Designing an antibody Fv against an archaeal ACT domain

The binder covers a helix on an ACT domain-containing protein from Archaea, along with neighbouring loop and strand residues. This surface mixes hydrophobic and acidic side chains.

Target: MPRSSGKRTLHFYNKSGDLDKVVEFLEKIQQKVNYINLTAQVEDSCRDIKVTLMGSRSRDLQNLAIGRIKDLARRIFELA

Starting design: VH: QVQLQESGPGLVKPSETLSLTCTVSGFLDLFQLYHWVRQAPGKGLEWLGVIVALGVGHYNTPFTSRLTISVDTSKNQFSLKLSSVTAADTAVYYCARTRRKEGLHWGQGTLVTVSS VL: EIVLTQSPDFQSVTPKEKVTITCRASQSVGSYLHWYQQKPDQSPKLLIKHASELASGIPSRFSGSGSGTDFTLTINSLEAEDAATYYCQQSYSTPYTFGQGTKLEIK

The two are predicted to dock like this:
């Protein structure tokens, strides 16, 4: 049986403050990480982004989601 | 096709707050950007700011102290409040929408005159 | 802030002639540059999106080109109905910005 996992929170920084990058990030999370319940909070004029992944019956699936979210954040907020 | 309609008072007194609402036919799409743009008589287009249905927005720098853009997803509306208006704020106000990186789709515009 | 500078500010043009309007960005906007037509007392209408893609319902006499910092709107055979003000606009980053406009009149 898969191991369960609790709520996990990730923090990201959108240095540019560009709303278009925040919208891209959230859109791609919904497209690529649709198997995990999560919420996002955006503060400080589009710069401070918190993504909270809800508890999951599968820790492995939650860890996969975290890896994908981190990769998306690097491509959108750091490499652009 | 999604339609946008601006509404609100056409006359506002100096020092008061200009308040406008844009009604979107259908629903406020989660990934669309909802904009306010204005045009003073005989002048060019001036971007005021943007909001998404999540309630996150960005205001053009000259307006950050006076401008509030808000969204009401239950009414499919987004709104503009511009405080402390002067005659320089007399303009046609447009709401608009777009997907990110796309061109704007405009409402019909509403003239707001700031006059004593 | 990305500044868009159009040229010319004003042009008086004979029907059937070719018209060229330019837009220069203060920094690269890639292909995220759009063109609008605005007739008196009307909302702007999208003509060209992504520098060169004709918007739905726009006559083929309109075309756009460019990328990066230098963009051109072309009307290949001017019609009387094309008398209007034309604006470029970048959607590369917020704040979005517009060119100052180019007014076309018919001789």
């Amino acid at each position: 049986m898969p191991r369960s996992s609790g709520k996990r929170t990730l923090h990201f920084y959108n240095k540019s403050g560009d709303l278009d990058k925040v919208v891209e990030f959230l859109e791609k999370i919904q497209q690529k990480v649709n198997y995990i319940n999560l919420t996002a909070q955006v503060e400080d004029s589009c710069r401070d982004i918190k993504v909270t992944l809800m508890g999951s019956r599968s820790r492995d699936l939650q860890n996969l989601a975290i890896g994908r979210i981190k990769d998306l954040a690097r491509r959108i907020f750091e490499l652009a | 096709q999604v339609q946008l309609q601006e509404s609100g008072p056409g006359l506002v007194k100096p020092s008061e707050t200009l308040s406008l609402t844009c009604t979107v036919s259908g629903f406020l799409d989660l990934f669309q950007l909802y904009h306010w743009v204005r045009q003073a008589p005989g002048k060019g287009l001036e971007w005021l700011g943007v909001i998404v249905a999540l309630g996150v927005g960005h205001y053009n720098t000259p307006f950050t102290s006076r401008l509030t853009i808000s969204v009401d997803t239950s009414k499919n509306q987004f709104s503009l409040k511009l405080s402390s208006v002067t005659a320089a704020d007399t303009a046609v106000y447009y709401c608009a929408r777009t997907r990110r990186k796309e061109g704007l789709h405009w409402g019909q515009g509403t003239l707001v005159t700031v006059s004593s | 802030e990305i500044v868009l500078t159009q040229s010319p500010d004003f042009q008086s043009v004979t029907p059937k002639e070719k018209v060229t309007i330019t837009c220069r960005a203060s920094q690269s906007v890639g292909s995220y540059l759009h063109w609008y037509q605005q007739k008196p007392d009307q909302s702007p209408k999208l003509l060209i999106k992504h520098a060169s893609e004709l918007a739905s319902g726009i006559p083929s006499r309109f075309s756009g080109s460019g990328s990066g910092t230098d963009f051109t709107l072309t009307i290949n055979s001017l019609e009387a109905e094309d008398a209007a003000t034309y604006y470029c606009q970048q959607s590369y980053s917020t704040p979005y910005t517009f060119g100052q406009g180019t007014k076309l009149e018919i001789k």

Every structure here is computed, and every verdict on binding comes from assessing those models rather than from measurement. Numbering runs sequentially along each chain. Binder residues are marked VH or VL, and all others belong to the target.

1. VH Val56 in CDR-H2 rests on the target's Leu19, Val42 and Cys46. VH Arg100 in CDR-H3 lies against Asp20, Val23 and Glu24, forming salt bridges with Glu24 and Glu27. What do VH p.Val56Ile and VH p.Arg100Pro do? Prediction: Modelled affinity falls, and the starting design stays. No reliable pose emerges, but proline cannot form arginine's salt bridges, a plausible cost.

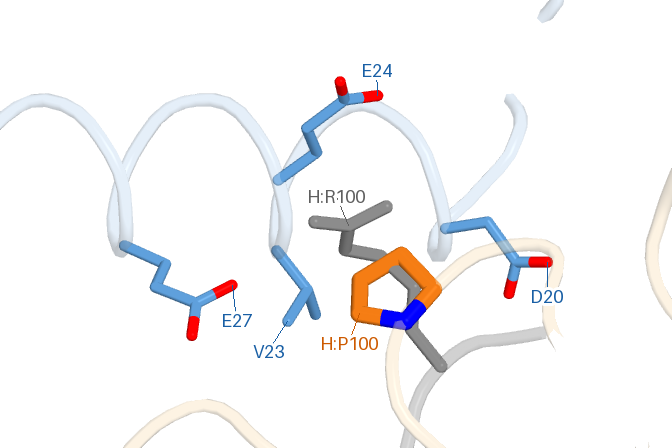
VH p.Arg100Pro is shown with Asp20, Val23, Glu24 and Glu27 (old side chain gray, new orange, target blue). These views use one predicted model apiece and draw its polar contacts as dashes; the text counts only contacts that most of the models share.

2. VH Leu30 in CDR-H1 has no stable contact, while VH Val56 meets Leu19, Val42 and Cys46. What follows from VH p.Leu30Arg with VH p.Val56Ile? Prediction: Computed affinity rises, making this the best design so far. Arginine hydrogen-bonds to Gln30 and isoleucine covers Leu19 and Val42, though VH Leu33 leaves Leu19. Either the new bond or the larger hydrophobic group could be responsible.

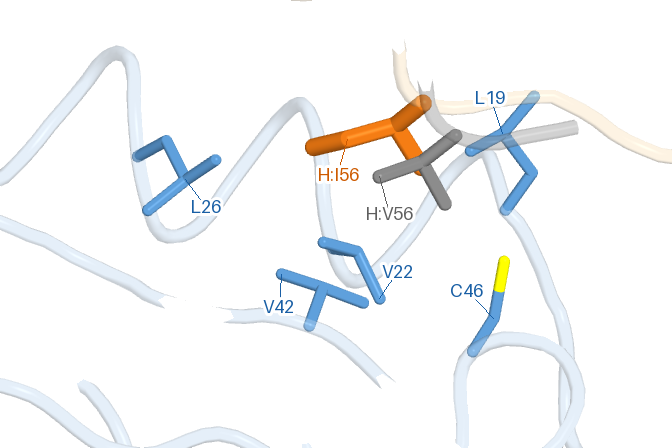
VH p.Val56Ile is shown with Leu19, Val42 and Cys46.

3. VH Arg30 now bonds to Gln30, and VH Arg99 in CDR-H3 grazes Glu27. How do VH p.Arg30Ser and VH p.Arg99Lys fare? Prediction: The step is predicted to be neutral and is not kept. Neither replacement holds a contact, suggesting that the Gln30 bond is dispensable here.

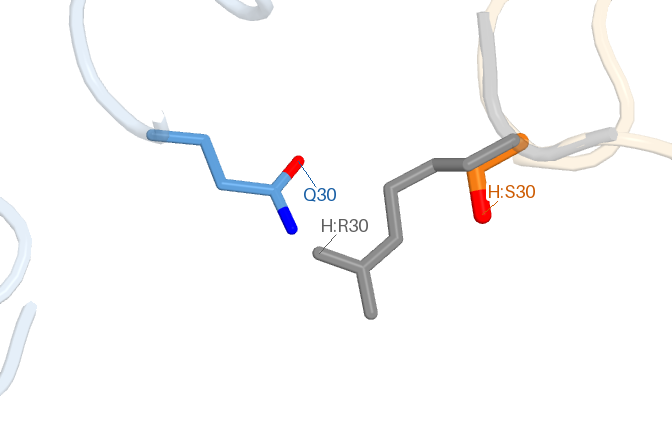
VH p.Arg30Ser appears with Gln30.

4. In CDR-L3, VL Tyr92 and VL Ser93 both brush Asp18. What about VL p.Tyr92His with VL p.Ser93Arg? Prediction: These swaps are predicted to be tolerated, without gain, and are left behind. VH Val52 gains Val23, but both replacements still only skim Asp18, so the added charge apparently finds no firm partner.

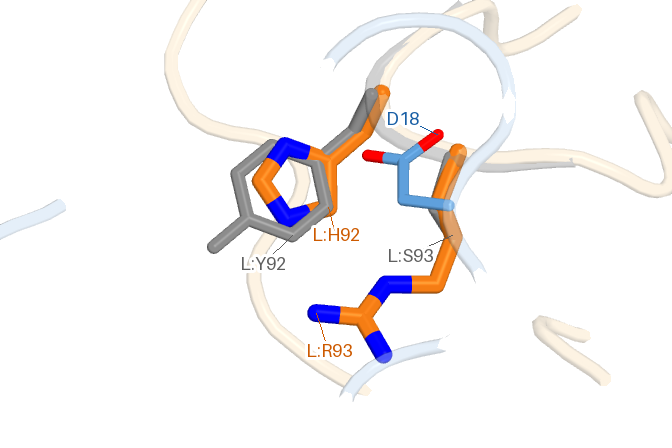
VL p.Tyr92His and VL p.Ser93Arg appear with Asp18.

5. VH Lys101 in CDR-H3 forms a salt bridge with Asp20, and VL Ser93 grazes Asp18. What happens with VH p.Lys101His and VL p.Ser93Thr? Prediction: The computed effect is positive, and both carry forward. Histidine rests against Asp20, threonine hydrogen-bonds to Asp18, and VH Leu33 and VH Val52 reach Val23. Together these gains seem to outweigh the lost bridge.

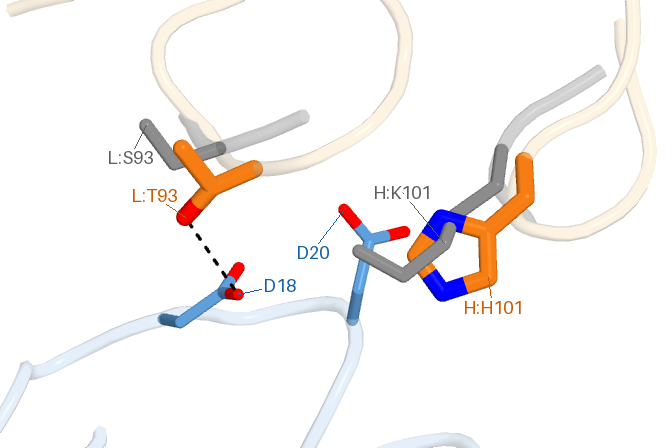
VH p.Lys101His and VL p.Ser93Thr appear with Asp18 and Asp20.

6. VH Val52 in CDR-H2 touches Val23, while VH Arg100 spans Asp20, Val23 and Glu24 and pairs with Glu27. What do VH p.Val52Ala and VH p.Arg100His bring? Prediction: Modelled affinity falls sharply, and neither is kept. The binder cannot be placed confidently, though shorter side chains may sacrifice both packing and charge pairing.

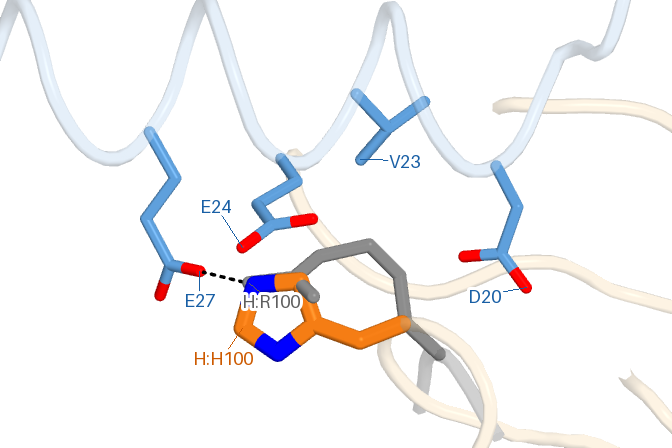
VH p.Arg100His is drawn with Asp20, Val23, Glu24 and Glu27.

7. VH Gly57 in CDR-H2 lightly touches Leu19 and Cys46. What does VH p.Gly57Phe do alone? Prediction: The swap is predicted to be beneficial and is retained. The ring's contacts remain marginal, while VL Thr94 settles against Leu19 and VH Val52 loses Val23. These shifts do not clearly explain the gain.

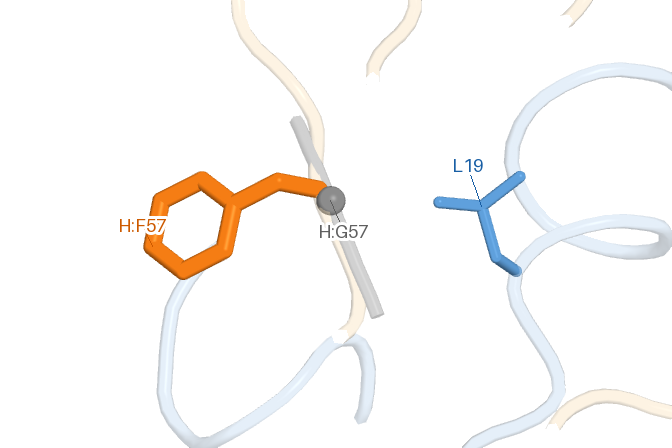
VH p.Gly57Phe is drawn with Leu19.

8. VH Leu33 in CDR-H1 covers Leu19 and Val23, and VH Ile56 covers Leu19 and Val42. How do VH p.Leu33Lys and VH p.Ile56Leu compare? Prediction: The pair is predicted to be harmful and is dropped. Lysine bridges to Asp20 and leucine adds Val22, but VH Val50 and VH His58 lose Leu19. VH Arg100 also leaves Asp20 and approaches the like-charged Lys28. Disturbed packing and repulsion may outweigh the new bridge.

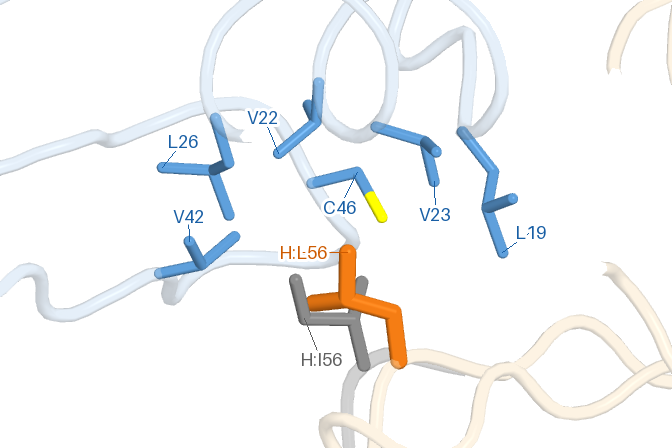
VH p.Ile56Leu is shown with Leu19, Val22 and Val42.

9. In CDR-L3, VL Ser91 skims Asp20, while VL Tyr96 leans on it and donates a hydrogen bond. What follows from VL p.Ser91Thr with VL p.Tyr96Phe? Prediction: The computed effect is strongly negative, so both are discarded. No dependable pose results. Losing the tyrosine hydroxyl may deprive Asp20 of a partner, although crowding by threonine could also matter.

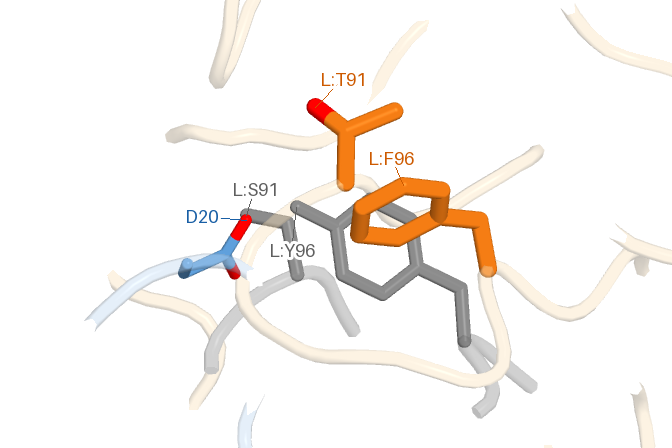
VL p.Tyr96Phe and VL p.Ser91Thr appear with Asp20.

10. VH Gln32 in CDR-H1 has no lasting contact, and VL Tyr96 bonds to Asp20. What about VH p.Gln32Asp with VL p.Tyr96Arg? Prediction: Expected affinity rises, and both join the best design so far. Arginine forms a salt bridge with Asp20, the new aspartate stays unengaged, and VH Leu33 loses Val23. Charge pairing is a plausible cause, though neither swap is tried alone.

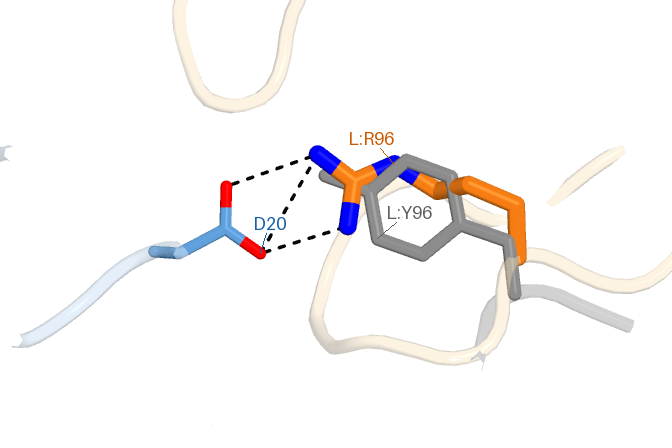
VL p.Tyr96Arg is drawn with Asp20.

11. VL Tyr92 brushes Asp18 and Asp20, while VL Thr94 in CDR-L3 touches Leu19 and hydrogen-bonds to its backbone. What do VL p.Tyr92His and VL p.Thr94Ala do? Prediction: They are predicted to be severely damaging and are rejected. Histidine grazes Asp18 and alanine meets Gly17. The backbone bond disappears, as do the VL Thr93 bond to Asp18 and the VH His58 contact with Leu19, probably loosening this region.

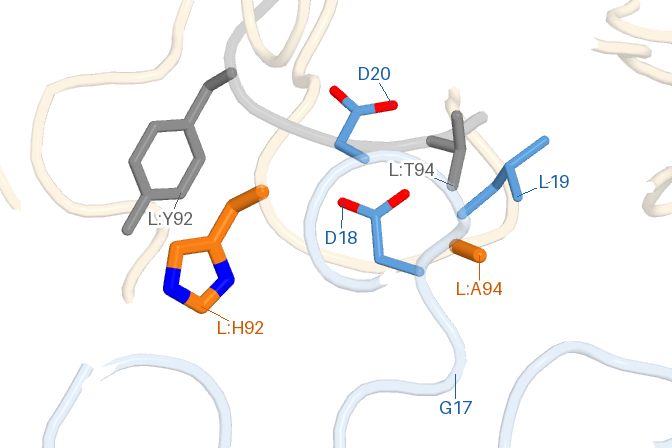
VL p.Thr94Ala and VL p.Tyr92His appear with Gly17, Asp18, Leu19 and Asp20.

12. VH Arg100 lies along the helix and pairs with Glu27, and VL Thr94 holds Leu19. How do VH p.Arg100Pro and VL p.Thr94Ala fare? Prediction: Computed affinity falls, and neither carries forward. Proline preserves the packing, and alanine's backbone bonds to Asp18. That apparently fails to repay the lost Glu27 bridge, Leu19 contacts and VL Thr93 bond.

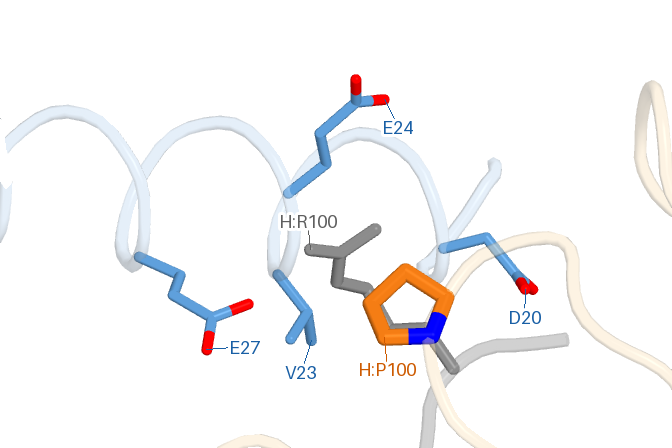
VH p.Arg100Pro appears with Asp20, Val23, Glu24 and Glu27.

13. VH Arg99 now forms a salt bridge with Glu27, and VL Ser91 grazes Asp20. What happens with VH p.Arg99His and VL p.Ser91Tyr? Prediction: This step is predicted to be highly deleterious and is set aside. Histidine loses Glu27, tyrosine merely skims Asp18 and Asp20, and VL Thr93 trades Asp18 for the backbone of Ser16. Lost charge and added bulk may both contribute.

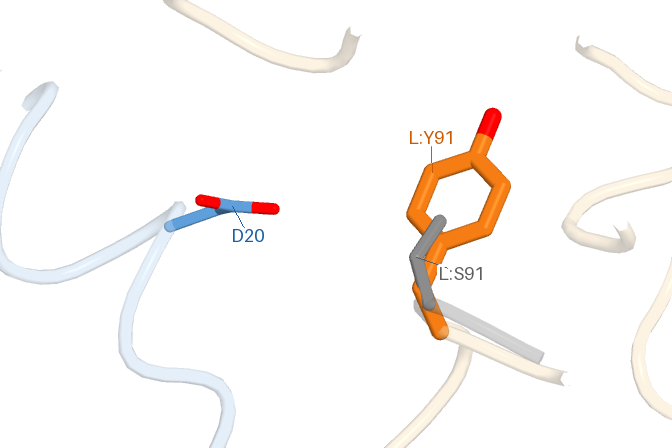
VL p.Ser91Tyr is shown with Asp20, the old binder overlaid on the new pose.

14. VH Phe31 in CDR-H1 lies across Val23, Leu26, Glu27 and Gln30, while VL Tyr92 brushes Asp18 and Asp20. What do VH p.Phe31Gln and VL p.Tyr92Lys bring? Prediction: Modelled affinity falls steeply, and both are dropped. With no trustworthy pose the cause is uncertain, but glutamine probably cannot replace the ring's broad hydrophobic face.

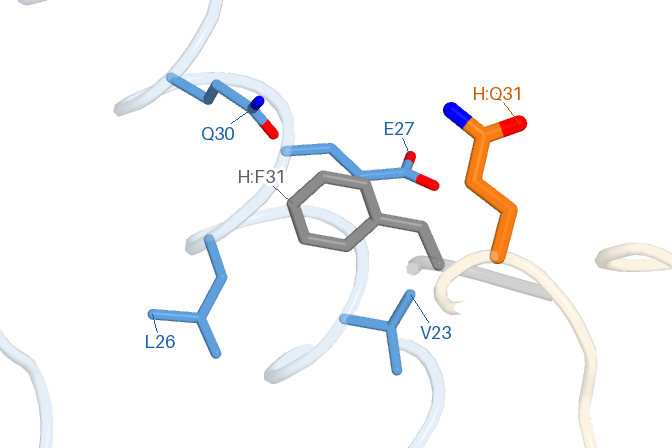
VH p.Phe31Gln is drawn with Val23, Leu26, Glu27 and Gln30.

15. VH Arg30 bonds to Gln30, and VH Leu33 rests on Leu19. What about VH p.Arg30Ser with VH p.Leu33Val? Prediction: A large negative effect is predicted, so neither stays. Serine loses Gln30, valine still reaches Leu19, and VH Arg100 slips off Val23. Serine's apparent harmlessness in step 3 casts suspicion on the shorter valine, though the surrounding sequence differs.

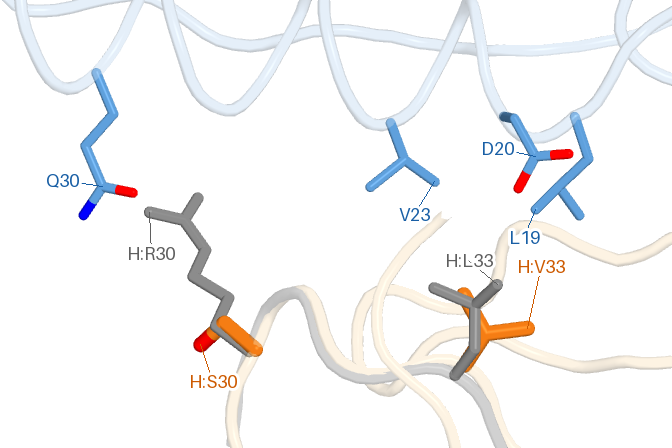
VH p.Leu33Val and VH p.Arg30Ser appear with Leu19, Val23 and Gln30.

16. VL Tyr92 skims Asp18 and Asp20, and VL Thr93 hydrogen-bonds to Asp18. What follows from VL p.Tyr92Thr with VL p.Thr93Ser? Prediction: The swaps are predicted to be harmless but are not adopted. The new threonine holds no contact, and serine only grazes Asp18. A new bond from the VH His101 backbone to Asp20 may compensate.

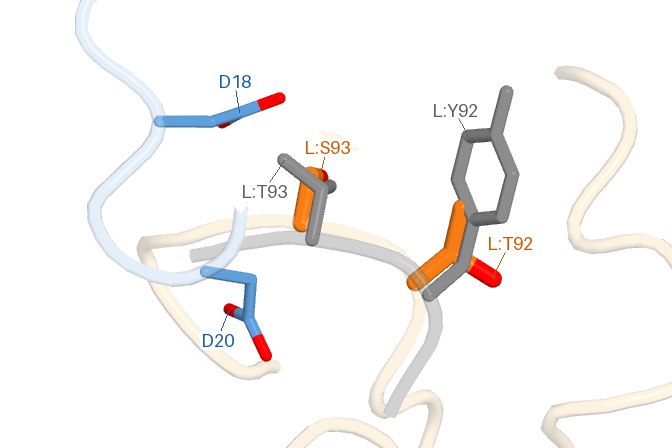
VL p.Thr93Ser and VL p.Tyr92Thr appear with Asp18 and Asp20.

17. VH Arg100 covers Asp20, Val23 and Glu24 and pairs with Glu27, while VL Tyr32 in CDR-L1 has no stable contact. How do VH p.Arg100Pro and VL p.Tyr32Lys fare? Prediction: Expected affinity falls, leaving the best design so far unchanged. Proline retains only Asp20 and Val23, and lysine brushes Asp18 and Lys21. The missing Glu27 bridge and reduced packing around Leu19 are likely costs.

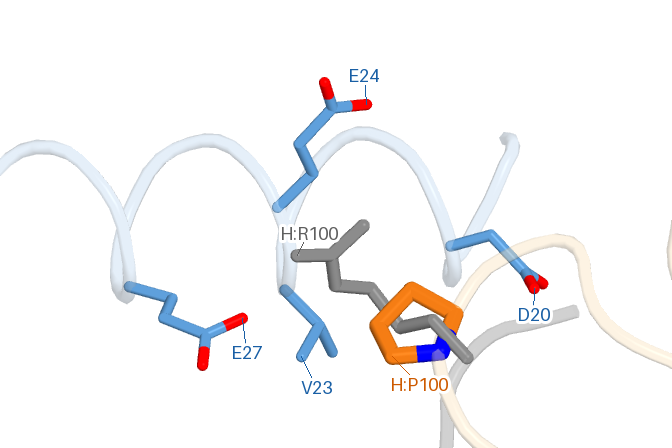
VH p.Arg100Pro is drawn with Asp20, Val23, Glu24 and Glu27.

The overall best design comes from step 10. It combines VH p.Leu30Arg, p.Gln32Asp, p.Val56Ile, p.Gly57Phe and p.Lys101His with VL p.Ser93Thr and p.Tyr96Arg. Its predicted affinity is far above the starting design's, and its interface is modelled with moderate confidence.

Final design: VH: QVQLQESGPGLVKPSETLSLTCTVSGFLDRFDLYHWVRQAPGKGLEWLGVIVALGIFHYNTPFTSRLTISVDTSKNQFSLKLSSVTAADTAVYYCARTRRHEGLHWGQGTLVTVSS VL: EIVLTQSPDFQSVTPKEKVTITCRASQSVGSYLHWYQQKPDQSPKLLIKHASELASGIPSRFSGSGSGTDFTLTINSLEAEDAATYYCQQSYTTPRTFGQGTKLEIK

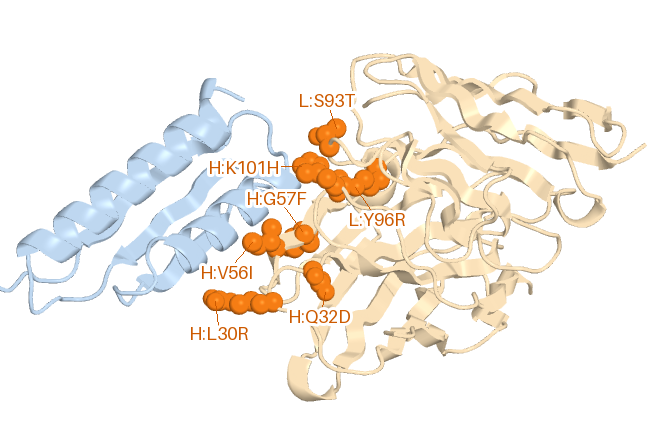
The final complex shows the target in pale blue, the binder in pale orange and side chains changed from the start as orange spheres.

Against this target, the predictions favor hydrophobic packing bordered by partners for the acidic residues. VH Leu33, VH Val50, VH Val52, VH Ile56 and VH His58 surround Leu19, while VL Thr94 bonds to its backbone and the aromatic VH Phe31 covers the helix farther along. VH Phe57 is favored for unclear reasons. Positive charge appears best placed at VH Arg99 and VH Arg100, facing Glu27, and at VL Arg96, facing Asp20 alongside VH His101. The hydrogen bonds from VH Arg30 and VL Thr93 seem more negotiable.

Because most swaps come in pairs, individual blame is tentative. Still, the predictions favor avoiding proline or histidine at VH 100, lysine or valine at VH 33, and larger residues at VL 91. They also argue against giving up the ring at VH 31, the charge at VH 99, the hydroxyl at VL 94 or the polar partner for Asp20 at VL 96.